Interviewer: A tryptophan stands out on the largely helical site of this target, a flavin reductase from Micromonosporaceae. The binder is a nanobody, numbered sequentially along its chain.

The target sequence is MEHNPDRPSWRCGVCGLPWPCDPAREHLARGRNRVDLAVLMWDHLEEAARDMPQAPASDLFDRFLRWTS

The starting nanobody is QVQLVESGGGLVQPGGSLRLSCAASGFTFSDYSMGWFRQDPGKEREFVAALFISLGFAAYADSVKGRFTISRDNAKNTLYLQMNNPKPEDTAVYYCARLKLGHPAIVPELWDYWGQGTQVTVSS

Predicted structure:
């Protein structure tokens, strides 16, 4: 089963943890250099910000982008 | 032509403070996210702090949170890094950088212009 987010909660549909969970991070990074990964995860951050307008931007940055460096 | 010129580096004692400046020219400064990176010889440039315009916030490397503060003065086209309580591991060349438009990131490849750097040395 692929670890994809359920929207609008952005929890993993498989494990129930906040997405991206560890298996999702591994899958997202596979076959991508760090620039392509950073661009992909920024696009997901924008989607998540629209679904979760009350989430602080710094929390979304830490969750979606920090691990990609 | 875009220019970024860092200043304010030097020798500082642990627990002291130092303020770095970056004078920007050749572009509309207020339109760009700006940041600070640092580098030891032989290593990659490491993210320190950034002001992200599109997100409306400042981000910091975990190693400097609570000690360093990034700020900017758009009227003076100047970016700042206030370094409080520096530690010996903060010793590095500090670079001012401009983010490519489009995607906030802390990976160096997405930053298109860089200053010449200013040395900060924290005595051990």
């Amino acid at each position: 089963m692929e670890h994809n987010p359920d929207r609008p909660s952005w929890r993993c549909g498989v494990c129930g943890l906040p997405w991206p969970c560890d298996p999702a991070r591994e899958h997202l990074a596979r076959g991508r250099n760090r620039v392509d990964l950073a661009v992909l995860m920024w696009d997901h951050l924008e989607e998540a910000a629209r679904d979760m307008p009350q989430a602080p931007a710094s929390d979304l940055f830490d969750r979606f982008l920090r691990w990609t460096s | 032509q875009v220019q970024l010129v860092e200043s304010g580096g030097g020798l500082v004692q642990p627990g002291g403070s130092l303020r770095l400046s970056c004078a920007a020219s050749g572009f509309t400064f207020s339109d760009y996210s700006m940041g600070w990176f640092r580098q030891d010889p032989g290593k990659e440039r490491e993210f320190v702090a950034a002001l992200f315009i599109s997100l409306g916030f400042a981000a910091y490397a975990d190693s400097v949170k609570g000690r360093f503060t990034i700020s900017r003065d758009n009227a003076k086209n100047t970016l700042y890094l206030q370094m409080n309580n520096p530690k010996p591991e903060d010793t590095a060349v500090y670079y001012c950088a401009r983010l490519k438009l489009g995607h906030p990131a802390i990976v160096p490849e997405l930053w298109d212009y860089w200053g010449q750097g200013t040395q900060v040395t924290v005595s051990s």

How do they meet?

Designer: Every structure and binding effect here is inferred by computation, not measured. The binder's CDR2 and CDR3 loops cover the target's W42, that tryptophan, along with its F61. Binder E44 and E109 form salt bridges with target R34, and binder D62 with target R66. Each round is compared with the template, the best design so far.

Interviewer: What happens with L55V/P104L?

Designer: Predicted binding is sharply reduced. In the template, L55 of CDR2 and P104 of CDR3 both rest against target W42; the variant has no reliable pose. Valine has less reach and leucine lacks proline's rigidity, so either could unsettle that packing.

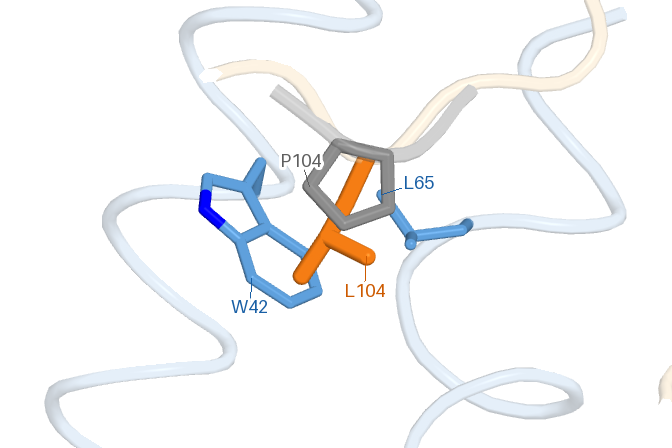
P104L overlaid on the template's pose near W42 and L65, with the old side chain gray, the new one orange and target residues blue. Dashes in these pictures mark polar contacts in a single prediction; the discussion ignores those that don't recur across predictions.

Interviewer: And F57E/G102S/P108L?

Designer: It ranks far lower, and the model cannot place it with confidence. Binder F57, in CDR2, lies across target A57, S58 and F61, a mostly nonpolar patch where a charge is probably costly. In CDR3, G102 has no steady contact and P108 only grazes target R34, but both may shape the loop.

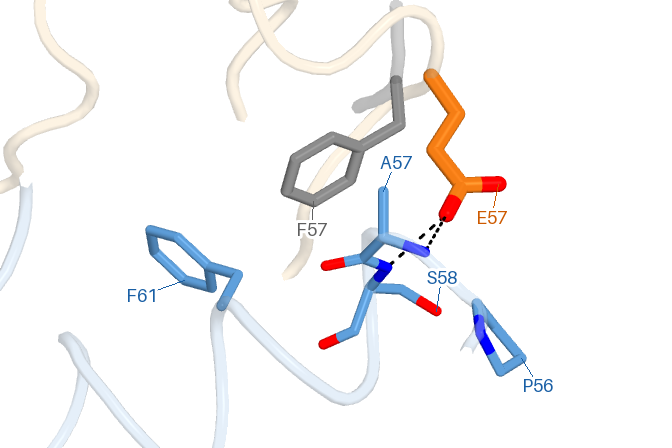
F57E beside target P56, A57, S58 and F61.

Interviewer: What about F57N/I106T?

Designer: That variant is much less likely to bind, by the model, and has no dependable pose. I106 in CDR3 leans on target F61 and S69, so two hydrophobic neighbors of F61 become smaller and more polar at once, plausibly leaving its ring poorly covered.

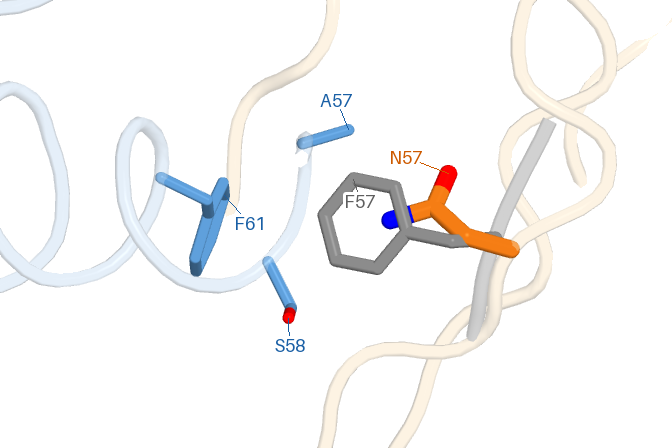
F57N overlaid on the template's pose, with target A57, S58 and F61.

Interviewer: How does F57Y/P104L/L110K fare?

Designer: It is computed to be strongly unfavorable, with no settled pose. Tyrosine keeps the ring at 57 but adds a hydroxyl, and the proline against target W42 goes. Lysine also replaces the CDR3 leucine on target V35, bringing positive charge near the target's R34. Any of these could be responsible.

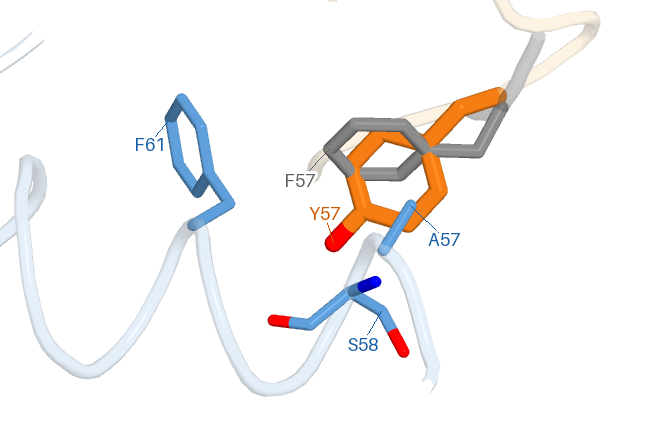
F57Y superimposed on the template's pose, near target A57, S58 and F61.

Interviewer: And F57Y/P104V/L110N?

Designer: This too ranks far lower and yields no trustworthy pose. Asparagine is neutral, so added charge cannot explain both rounds. They share the tyrosine, the loss of proline on target W42 and the loss of leucine on target V35.

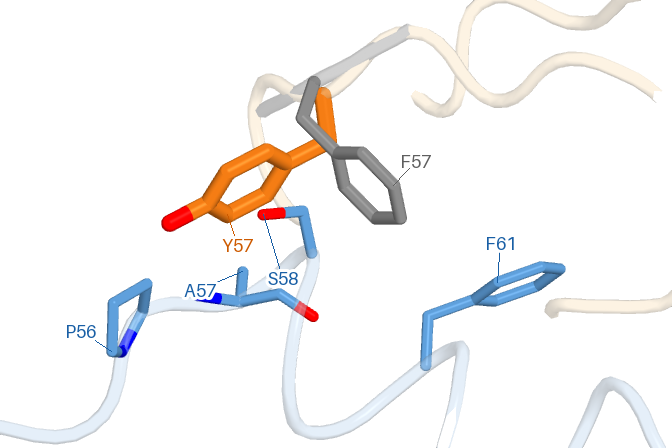
F57Y laid over the template's pose, with target P56, A57, S58 and F61.

Interviewer: What does F57L/W111Y do?

Designer: Predicted binding is improved, and this becomes the template. L57 meets the same target residues as the phenylalanine, A57, S58 and F61, so that patch apparently needs no aromatic ring. Binder position 111, in CDR3, has no steady contact before or after. The credit cannot be divided between the two.

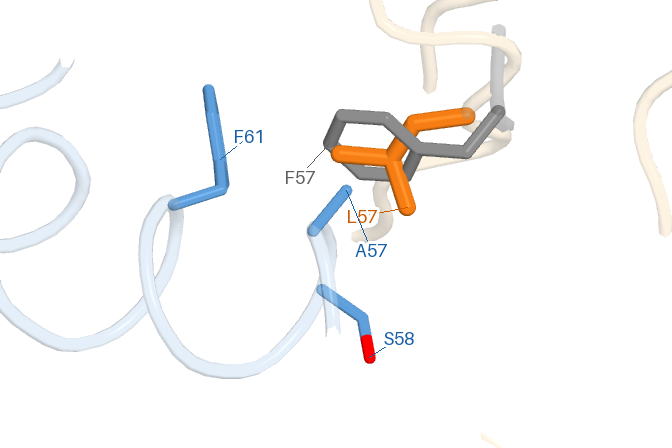
F57L beside target A57, S58 and F61.

Interviewer: What about L55F/V107W?

Designer: By the model, it is far less likely to bind. The template's L55 sits on target W42, and its V107, in CDR3, on target R34 and S69. No convincing pose emerges with the larger rings, which suggests crowding at one or both places.

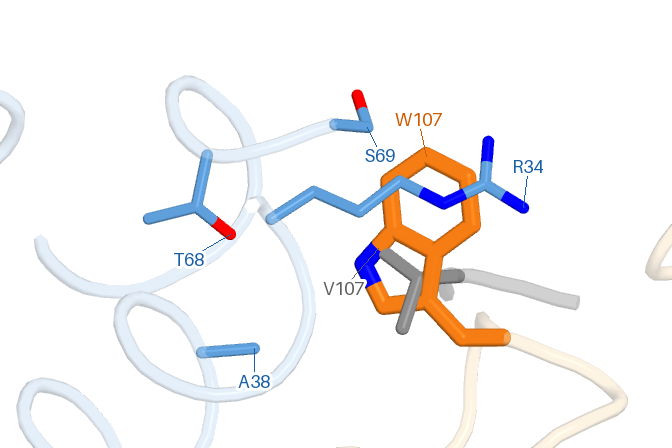
V107W among target R34, A38, T68 and S69.

Interviewer: And G102N/A105S, both in CDR3?

Designer: The pair ranks higher and is carried forward. N102 brushes target W42 as the glycine does, and S105 just reaches target A38, where the alanine has no steady contact. Meanwhile binder L57 loses target A57, binder H103 loses target V39, and binder K65 loses its salt bridge to target D62. The contacts do not explain the gain.

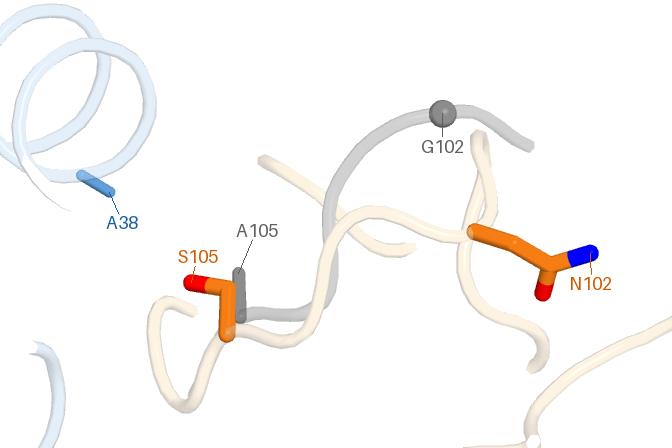
G102N and A105S, with target A38.

Interviewer: How does F52I/L101G do?

Designer: Predicted binding is reduced, so the template stays. Position 52 in CDR2 contacts target F61 with either side chain, while 101 in CDR3 has no steady partner. Binder S54 gains packing on target W42, N102 a backbone hydrogen bond to it, and H103 regains target V39. Those additions leave the drop unexplained.

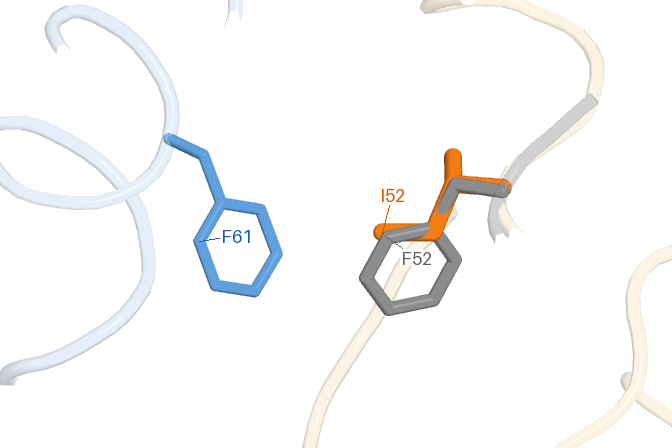
F52I next to target F61.

Interviewer: And L55E/L57V?

Designer: The model gives no firm pose and ranks it far lower. Glutamate puts a charge where leucine covers target W42, and valine shortens the side chain against target S58 and F61. Both plausibly weaken CDR2's hydrophobic face.

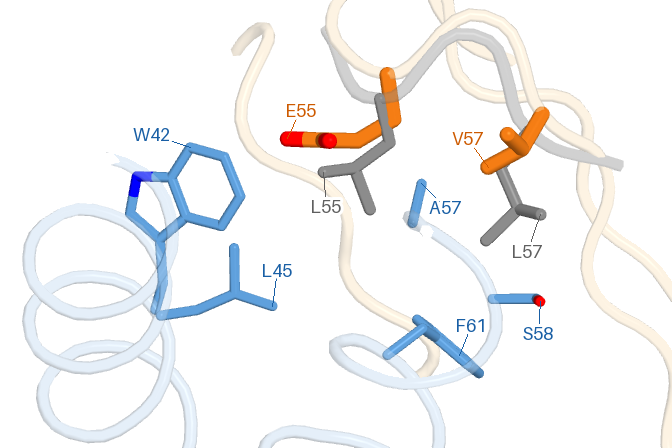
L55E and L57V overlaid on the template's pose, with target W42, L45, A57, S58 and F61.

Interviewer: What happens with S33D/F52I/L101G?

Designer: It is computed to be strongly favorable and becomes the template. I52 keeps the contact with target F61, binder L57 recovers target A57, and binder D62 adds packing against target R66. Since F52I/L101G alone ranks lower against the same template, S33D makes the difference in this background. Yet position 33, in CDR1, has no steady target contact as either serine or aspartate. Its effect may be indirect, perhaps through loop positioning.

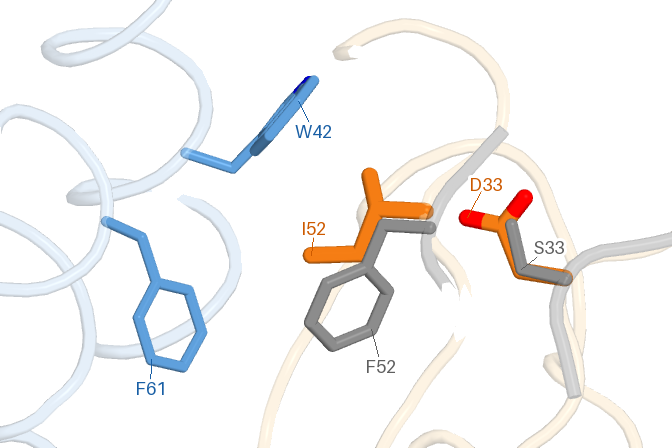
F52I and S33D, with target W42 and F61.

Interviewer: What about L55Y/N102R?

Designer: It is less likely to bind, by the model. Y55 keeps the leucine's contacts with target W42 and L45, reaches target A49 and A57, and hydrogen-bonds to target E46. R102 trades a light touch on W42 for a salt bridge with E46. The new polar pairs may not repay the cost of shedding water, but the contacts alone do not account for the loss.

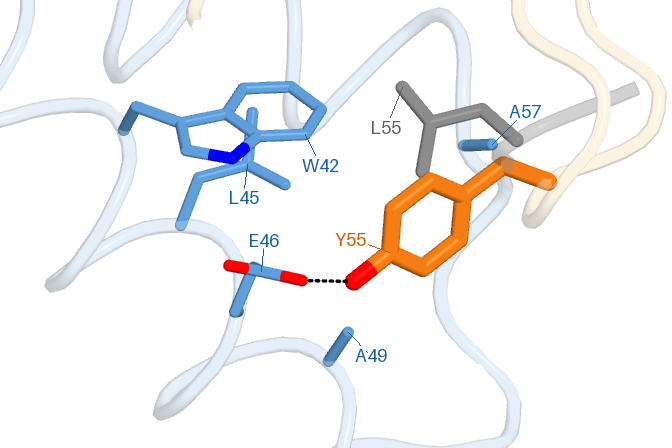
L55Y among target W42, L45, E46, A49 and A57.

Interviewer: And S54E/A59H/N102I?

Designer: Predicted binding is greatly reduced, with no reliable pose. Binder A59, in CDR2, sits against target F61, where histidine may be too bulky. Binder S54 and N102 only skim target W42, and a charge or a branched side chain there could also interfere.

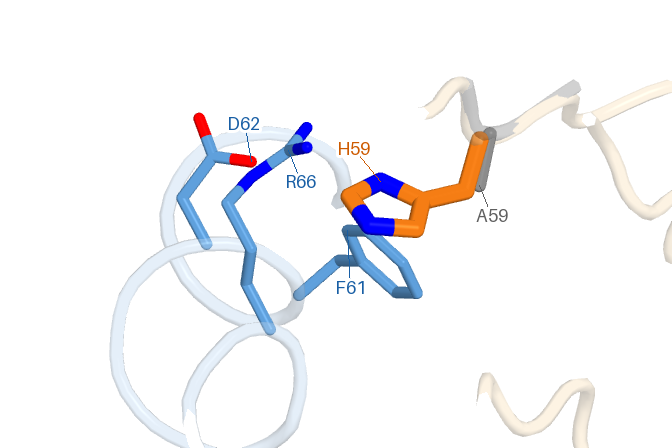
A59H superimposed on the template's pose, near target F61, D62 and R66.

Interviewer: How does P104Y/P108Q fare?

Designer: It ranks far lower, and its placement is uncertain. CDR3 gives up two prolines, one against target W42 and one grazing target R34. Tyrosine could in principle stack on tryptophan, but it is much larger, and the loop probably loses stiffness.

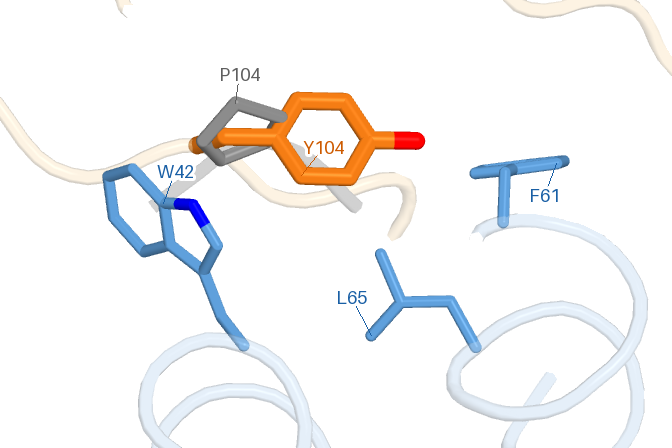
P104Y near target W42, F61 and L65.

Interviewer: And H103I/P104D/E109V?

Designer: That combination is computed to be highly unfavorable and finds no dependable pose. Aspartate replaces the proline on target W42, while valine cannot keep E109's salt bridge to target R34. Binder H103 has only a glancing contact with W42, so the other two are likelier causes.

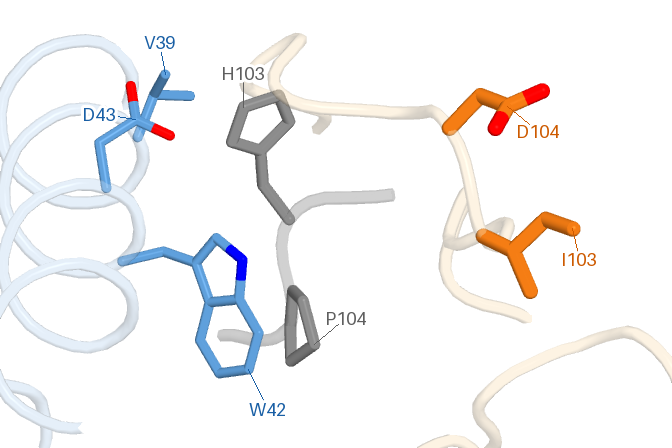
P104D and H103I laid over the template's pose, with target V39, W42 and D43.

Interviewer: What does H103F/P108D do?

Designer: By the model, it is much less likely to bind. Two marginal contacts become fuller: F103 packs against target V39 and W42, and D108 forms a salt bridge with target R34. That does not explain the result, though losing the proline might cost CDR3 its preferred shape.

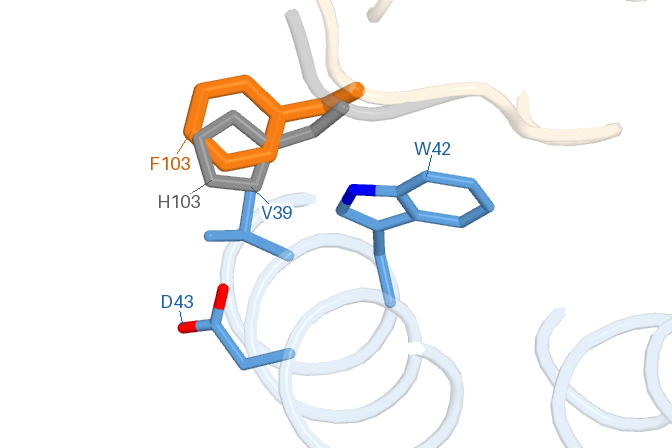
H103F beside target V39, W42 and D43.

Interviewer: And L57I/N102S/S105G?

Designer: Predicted binding is sharply reduced. I57 meets target A57, S58 and F61 just as leucine does, S102 brushes target E46 as well as W42, and position 105 has no steady contact either way. With so little visible change, isoleucine's different branching or glycine's flexibility are only possible explanations.

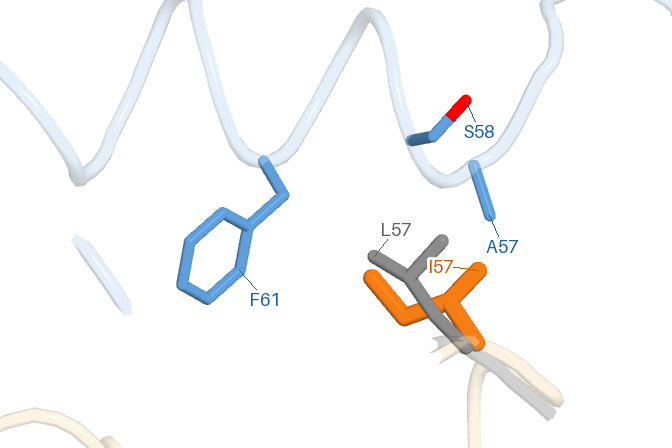
L57I next to target A57, S58 and F61.

Interviewer: Which design comes out on top?

Designer: The one carrying S33D/F52I/F57L/L101G/G102N/A105S/W111Y. It ranks far higher than the start, and its predicted interface is confident.

Its sequence is QVQLVESGGGLVQPGGSLRLSCAASGFTFSDYDMGWFRQDPGKEREFVAALIISLGLAAYADSVKGRFTISRDNAKNTLYLQMNNPKPEDTAVYYCARLKGNHPSIVPELYDYWGQGTQVTVSS

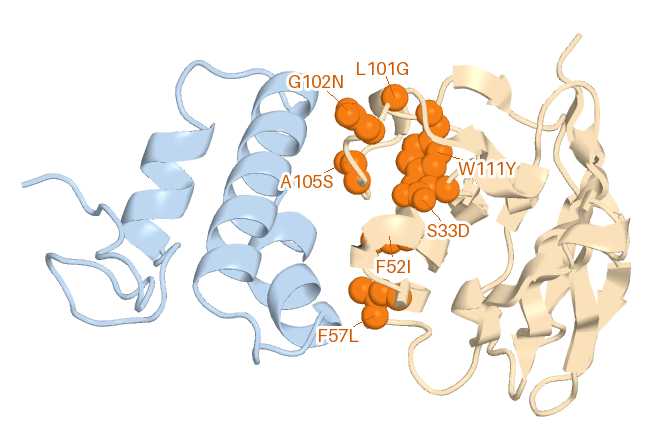
The final complex, with the target pale blue, the binder pale orange and side chains that differ from the start as orange spheres.

Interviewer: So what does this target want from a binder?

Designer: The predictions favor compact hydrophobic cover for its two aromatic residues. Binder L55 and P104 cover target W42, while binder F47, I52, L57, A59 and I106 surround target F61. Acidic side chains serve the target's arginines: binder E44 and E109 pair with R34, and binder D62 with R66, which also takes a backbone hydrogen bond from binder Y60. Aspartate at binder position 33 is favored too, at least alongside I52 and G101.

The predictions argue against charge or extra bulk on the hydrophobic face, and against replacing the binder's P104 or P108, though these changes always come with others, so individual blame is uncertain. They also give no reason to chase contacts for their own sake, since variants with new salt bridges and added packing can still rank lower.